Improving a minibinder against serine acetyltransferase

A methionine on a helix of the target, serine acetyltransferase from Prevotellaceae, meets the starting binder in two ways: it rests against aromatic side chains, and its backbone forms a hydrogen bond with a binder loop. Around it lies a largely helical, hydrophobic site dotted with charged residues.

Target sequence: MNEFKKVFLLVKADFKVWAEWLNVPQSIGGFLKLMYHYPEYRRLVYYRLEYRQSPMLKITKRIVSLLKPSTLNLYFCNANIGEGLRIMHGFSTIVNAKKIGKHCVISQQVTIGWSQSGLPTIGDYCKVYAGAKILGEAVRKLN

Starting minibinder, 93 residues: MDLEDLLDLLENVEDFGIDEDGTFYVKLKDGRKLYFEADKVYLVDKGGRIVSVFEFSPDDKEAIEKLAEHFIKIFKKFPGKFLIFLQYMFADD

Predicted complex (target, then binder):
Amino acid sequence: MNEFKKVFLLVKADFKVWAEWLNVPQSIGGFLKLMYHYPEYRRLVYYRLEYRQSPMLKITKRIVSLLKPSTLNLYFCNANIGEGLRIMHGFSTIVNAKKIGKHCVISQQVTIGWSQSGLPTIGDYCKVYAGAKILGEAVRKLN
Amino acid sequence: MDLEDLLDLLENVEDFGIDEDGTFYVKLKDGRKLYFEADKVYLVDKGGRIVSVFEFSPDDKEAIEKLAEHFIKIFKKFPGKFLIFLQYMFADD
């Protein structure tokens, strides 16, 4: 499966999770509602497109950015994020991890980041509650 | 093919879609197709044979900018096509 297709499968999986979570139609109309009204979702979509640094994904991000720019204080760095990440409120949040598993939830004012020991790894189906600080190389399961 | 060849082909777009493998393609007025992968574009004849390839150079800012500008021009002129593109890439299935 080519790298381009892998990214779009991730975004489609995110869309299904967010659409069900926020009770919007699983259609182009629902996607547009998420992109326009939910800056956390919009930031995740753009991060998915920029993560792998491929030429065609950069082109795609440029095209999709016609919808709306990302202005939320929510930062994703380095993290290989599995499908279905949900972000509750998302403000003042930094996500800098080696890996985050599938179907995780992250709330506001979360710091996931490196220390002298490295970057954290977070497993599948983890909930990172508001104000949590996860620093340094460690493996995290359910919070 | 080179970037100028690819841009010239893209002036003759008839339609676009997603194939059974989930690969975005553009159909040209002469019946050939352009298949878009992460770092290359394949020109395919009516019989399904690859007849030319465009490959991105490392850090190919010029190609990225020119191709993005070309698609943005099309999608601003034809917003319905932009919605179809978004549906295929992000919302379908």
């Amino acid at each position: 499966m080519n790298e381009f297709k892998k990214v779009f499968l991730l975004v489609k999986a995110d869309f299904k999770v967010w659409a069900e979570w926020l009770n919007v139609p699983q259609s182009i109309g629902g996607f547009l509602k998420l992109m326009y009204h939910y800056p956390e979702y919009r930031r995740l979509v753009y991060y998915r497109l920029e993560y792998r640094q491929s030429p065609m994904l950069k082109i795609t991000k440029r095209i999709v950015s016609l919808l709306k720019p990302s202005t939320l204080n929510l930062y994703f760095c380095n993290a290989n994020i599995g499908e279905g990440l949900r972000i509750m409120h998302g403000f003042s949040t930094i996500v800098n991890a080696k890996k985050i598993g599938k179907h995780c939830v992250i709330s506001q004012q979360v710091t996931i980041g490196w220390s002298q020991s490295g970057l954290p790894t977070i497993g599948d189906y983890c909930k990172v509650y508001a104000g949590a600080k996860i620093l340094g190389e460690a493996v995290r399961k359910l919070n | 093919m080179d970037l100028e060849d690819l841009l010239d082909l893209l002036e003759n777009v008839e339609d676009f879609g997603i194939d059974e493998d989930g690969t975005f393609y553009v159909k040209l007025k002469d019946g050939r197709k352009l298949y878009f992968e992460a770092d290359k574009v394949y020109l395919v004849d009516k019989g399904g044979r690859i007849v030319s390839v465009f490959e991105f150079s490392p850090d190919d800012k010029e190609a990225i900018e020119k191709l993005a500008e070309h698609f943005i021009k099309i999608f601003k002129k034809f917003p319905g096509k932009f919605l179809i593109f978004l549906q295929y890439m992000f919302a379908d299935d």

All structures and outcomes here are computed predictions, untested by experiment.

1. F36M+F90E brings a large decline in predicted affinity from the starting design, which remains the running best. Binder Phe90, on helix 3, sits among target Phe8, Val11, Phe31, Leu49 and Val64, whereas glutamate only grazes target Lys12, Phe15 and Gln26. On binder strand 3, Met36 keeps the contact with target Met56. A charge unsuited to a hydrophobic pocket is the likelier cause, though the substitutions come together.

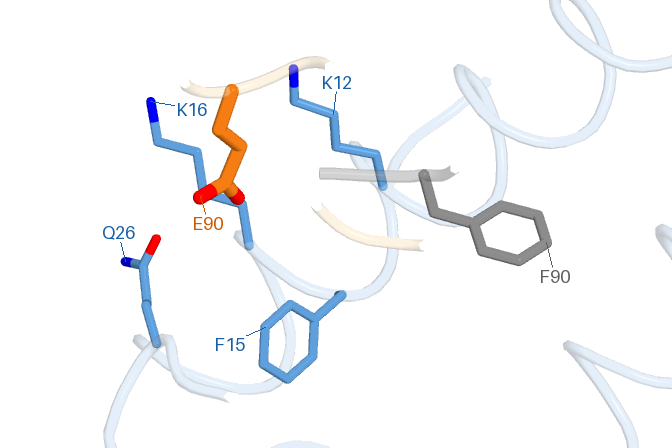
F90E near target Lys12, Phe15, Lys16 and Gln26, with the old binder laid onto the new pose, the old side chain gray, the new one orange and target residues blue. Dashes in these pictures mark polar contacts in a single prediction; the description keeps to bonds found in a majority of the models.

2. The predicted effect of M89A is roughly neutral for binding, and it is not kept. Alanine at this helix 3 position still lies against target Phe8, suggesting that the rest of the methionine adds little.

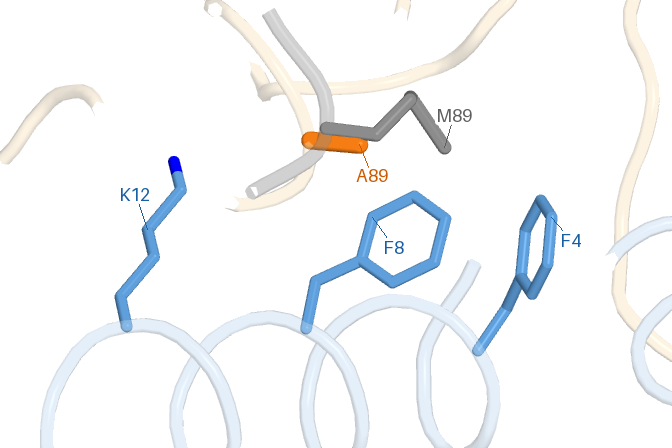
M89A with target Phe4, Phe8 and Lys12.

3. The I72W+F82I variant is predicted to bind far less strongly. Binder Ile72 on helix 2 and Phe82 on helix 3 both cover target Ile63 and Leu66. The variant cannot be placed reliably, so its contacts are unknown. Moving bulk from one helix to the other may spoil the fit, even though both side chains stay hydrophobic.

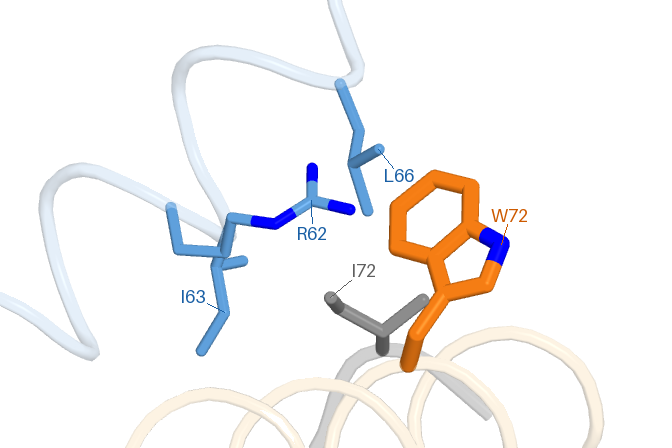
I72W with target Arg62, Ile63 and Leu66.

4. With F82W+M89I, the modelled complex is much looser than with the running best. Binder Phe82 originally touches target Ile63, Leu66 and Leu67, and binder Met89 touches target Phe8; no dependable new arrangement emerges. Tryptophan may be too large, or branched isoleucine may suit the helix poorly.

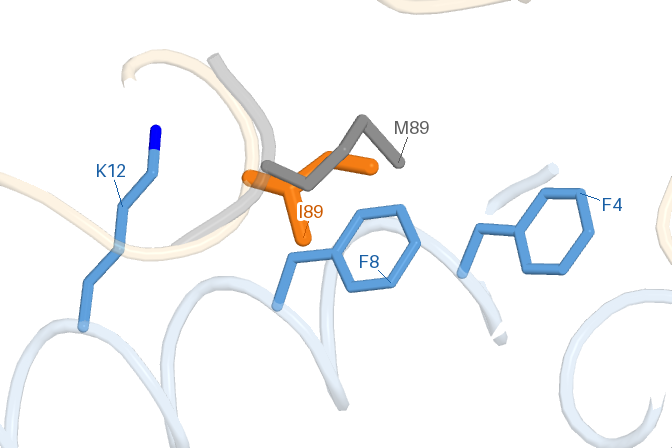
M89I with target Phe4, Phe8 and Lys12.

5. For A38G+A68T, computed affinity falls steeply. Glycine in the binder loop gives up alanine's contact with target Glu3 and its backbone hydrogen bond to target Met56. On helix 2, Ala68 fits against target Ile59 and Arg62, which threonine only brushes. Either a more flexible loop or a branched side chain at a close helix contact could be responsible.

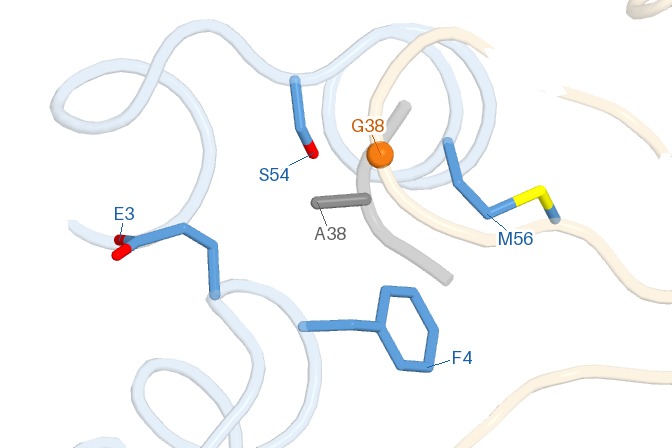
A38G with target Glu3, Phe4, Ser54 and Met56.

6. F90D is predicted to be highly unfavorable for binding, and the binder finds no trustworthy placement. This lone substitution isolates position 90. Aspartate probably fails because it cannot fill the ring's space by target Val11 and Phe31, and its charge is costly to remove from water.

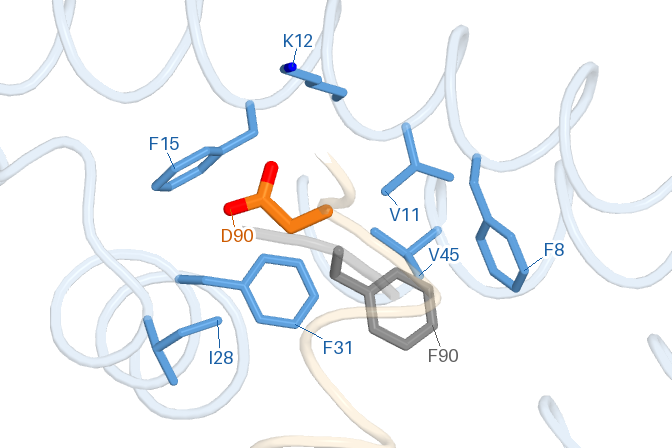
F90D with target Phe8, Val11, Phe31, Val45 and their neighbors.

7. The A38Y+L83W variant is expected to bind much more weakly. Binder Ala38 lies against target Glu3, while Leu83 on helix 3 hardly reaches target Ile28 and Leu32. Either large ring might crowd the interface, but the new geometry is too uncertain to explain the loss.

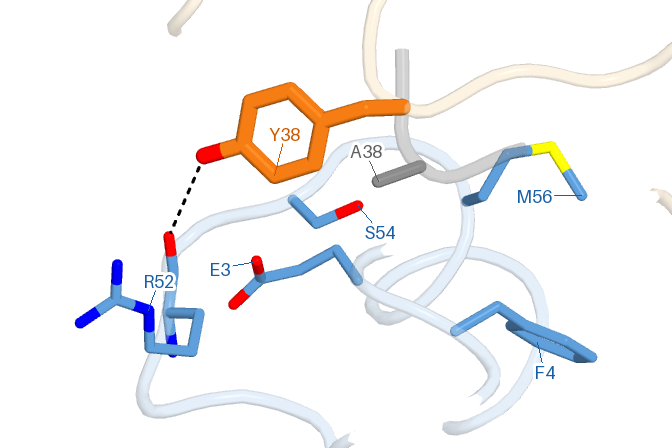
A38Y with target Glu3, Phe4, Arg52, Ser54 and Met56.

8. The complex bearing A38G+D93N is predicted to be about as tight as with the running best, which stays in place. Gly38 again loses its hold on target Glu3 and Met56, and the binder's last residue skims target Lys16 before and after. The loop's hydrogen bond thus looks dispensable, which points to A68T as the likelier problem in design 5.

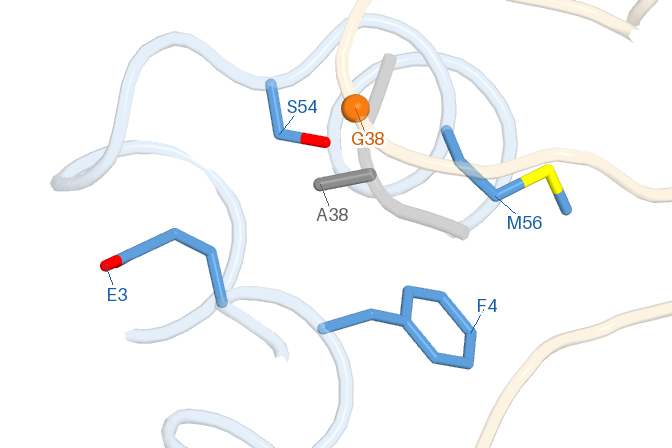
A38G beside target Glu3, Phe4, Ser54 and Met56.

9. D21E+F56R sharply lowers predicted affinity. Both sit in binder loops: Asp21 scarcely meets target Lys5, while Phe56 covers target Pro55, Met56 and Ile59. With no reliable new structure, the cause is uncertain, but placing a charge on that nonpolar patch is the more drastic change.

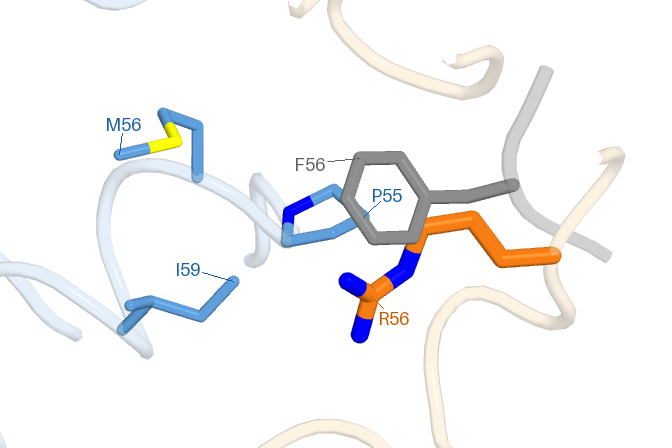
F56R with target Pro55, Met56 and Ile59.

10. The computed effect of F90Q is strongly unfavorable for binding. Glutamine touches target Phe15 and Phe31 but loses the ring's other partners, and binder Met89 takes over target Leu49 and Val64. Since a neutral polar residue also fails, the pocket appears to need hydrophobic bulk.

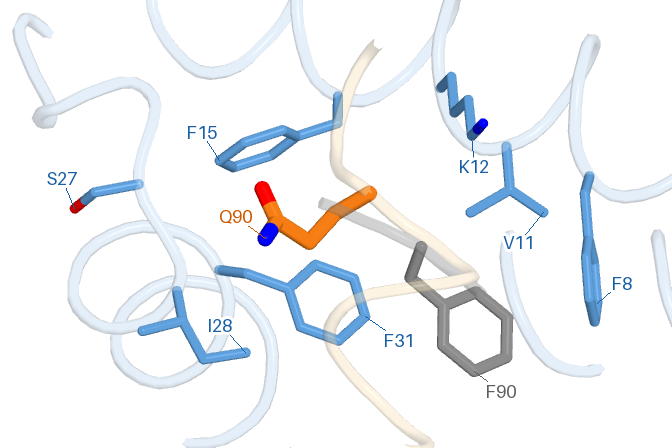
F90Q with target Phe8, Val11, Phe15, Phe31 and their neighbors.

11. The T23S+F75W variant binds far less strongly in the prediction. On binder strand 2, residue 23 remains at the fringe of target Asn2. On helix 2, tryptophan loses most of Phe75's contact with target Ile63, and binder Ile72 loses that partner too. The larger ring plausibly disturbs the helix's seating, although it is not tested alone.

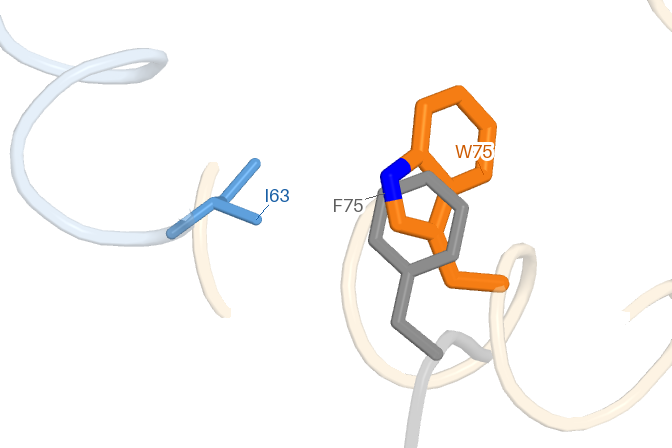
F75W with target Ile63.

12. With L86F, the predicted complex is much looser. This helix 3 residue trades target Leu67 for Phe31 and Val64. Its neighbors gain contacts, but binder Ala68, Ile72 and Phe82 lose target Ile59, Ile63 and Leu66, respectively. The ring seems to gain local packing at the expense of the wider fit.

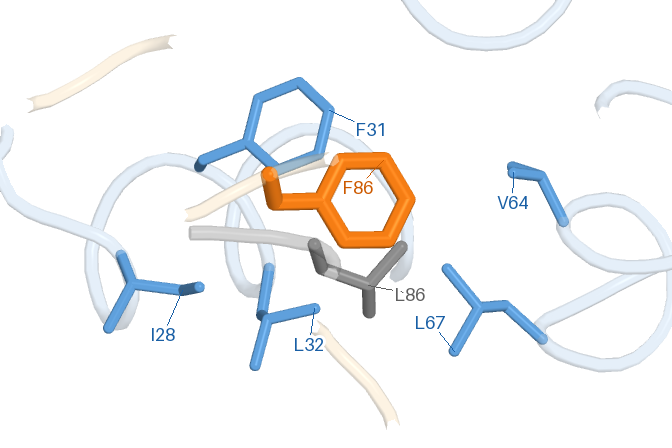
L86F with target Ile28, Phe31, Leu32, Val64 and Leu67.

13. A91V improves predicted affinity and becomes the running best. Alanine on helix 3 only just reaches target Phe15, Ser27, Ile28 and Phe31, whereas valine settles against them. Binder Phe90 also gains target Val45, and binder Asp93 forms a salt bridge with target Lys16. The modest added bulk probably fills an existing gap.

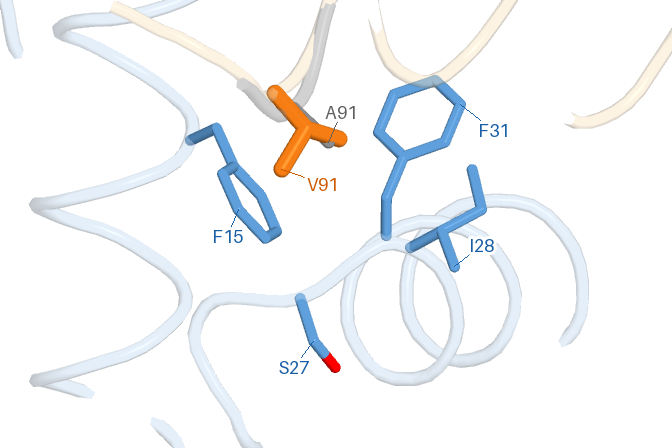
A91V with target Phe15, Ser27, Ile28 and Phe31.

14. E37V+A38D, added to A91V, is predicted to favor binding, and both substitutions are carried forward. Val37 on strand 3 loses glutamate's faint contact with target Met56. Asp38 gives up the backbone hydrogen bond and merely grazes target Asn2, Glu3 and Pro55. Elsewhere, binder Ile18 gains target Phe4 and Phe8, and binder Phe24 gains target Phe4, while binder Phe56 loses target Met56 and Ile59. The benefit may come from this shift toward the target's rings; neither substitution can be credited alone.

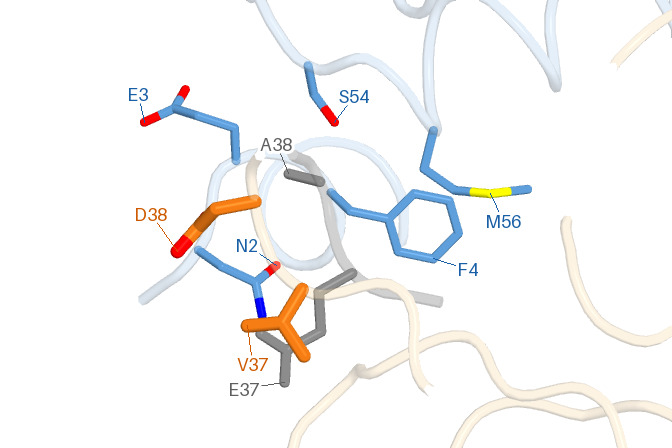
E37V+A38D with target Asn2, Glu3, Phe4, Ser54 and Met56.

15. A68K+M89L gives a decline in computed affinity from the running best. Lys68 keeps target Ile59 and Arg62 and adds Lys58, while the salt bridge from binder Glu65 to target Arg62 disappears. Leu89 keeps target Phe4 and Phe8 and adds a backbone hydrogen bond to target Lys12, but binder Val91 loses target Ile28 and Phe31. Repulsion between positive charges or a shifted helix 3 could explain the result.

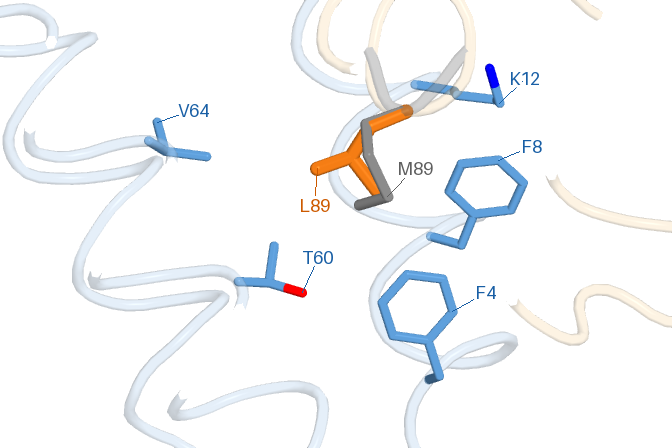
M89L with target Phe4, Phe8, Lys12, Thr60 and Val64.

16. F90Q, now made alongside E37V+A38D+A91V, is again predicted to be very unfavorable for binding. Glutamine leaves the pocket of target Val11, Phe31, Val45 and Val64 for Phe15, Ser27 and Ile28. Its new hydrogen bond to the backbone of target Ile28 apparently cannot repay the lost hydrophobic burial.

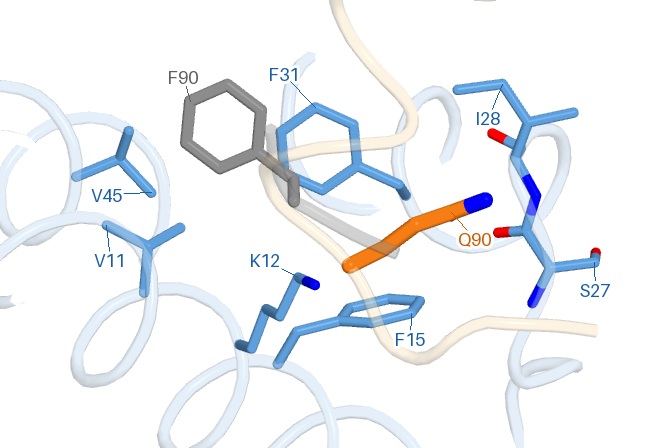
F90Q with target Val11, Phe15, Ser27, Ile28, Phe31 and their neighbors.

The best overall is design 14, carrying E37V+A38D+A91V. It is predicted to bind far better than the start, with a confidently modelled interface.

Final sequence: MDLEDLLDLLENVEDFGIDEDGTFYVKLKDGRKLYFVDDKVYLVDKGGRIVSVFEFSPDDKEAIEKLAEHFIKIFKKFPGKFLIFLQYMFVDD

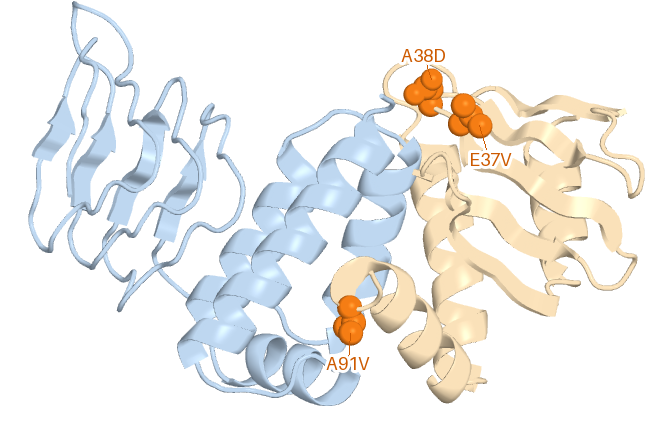
The final complex, with the target pale blue, the binder pale orange and the side chains of E37V+A38D+A91V as orange spheres.

The predictions favor a binder whose hydrophobic side chains are closely matched in size to this site. On helix 3, they favor phenylalanine at 90 in the pocket around target Val11 and Phe31, valine at 91 beside it, and leucine over phenylalanine at 86. Binder Ala68, Ile72, Phe75 and Phe82 follow the target helix from Ile59 to Leu67 and appear best retained, as does Phe56 by target Pro55, though that evidence comes from paired substitutions.

Val37 with Asp38 is favored as a pair, accompanied by packing of binder Ile18 and Phe24 against target Phe4, and position 89 tolerates alanine. Acidic binder residues at 65 and 93 complement target Arg62 and Lys16. The predictions argue against polar or charged residues at 90 and, less directly, against tryptophan along the snug helix contacts and threonine or lysine at 68.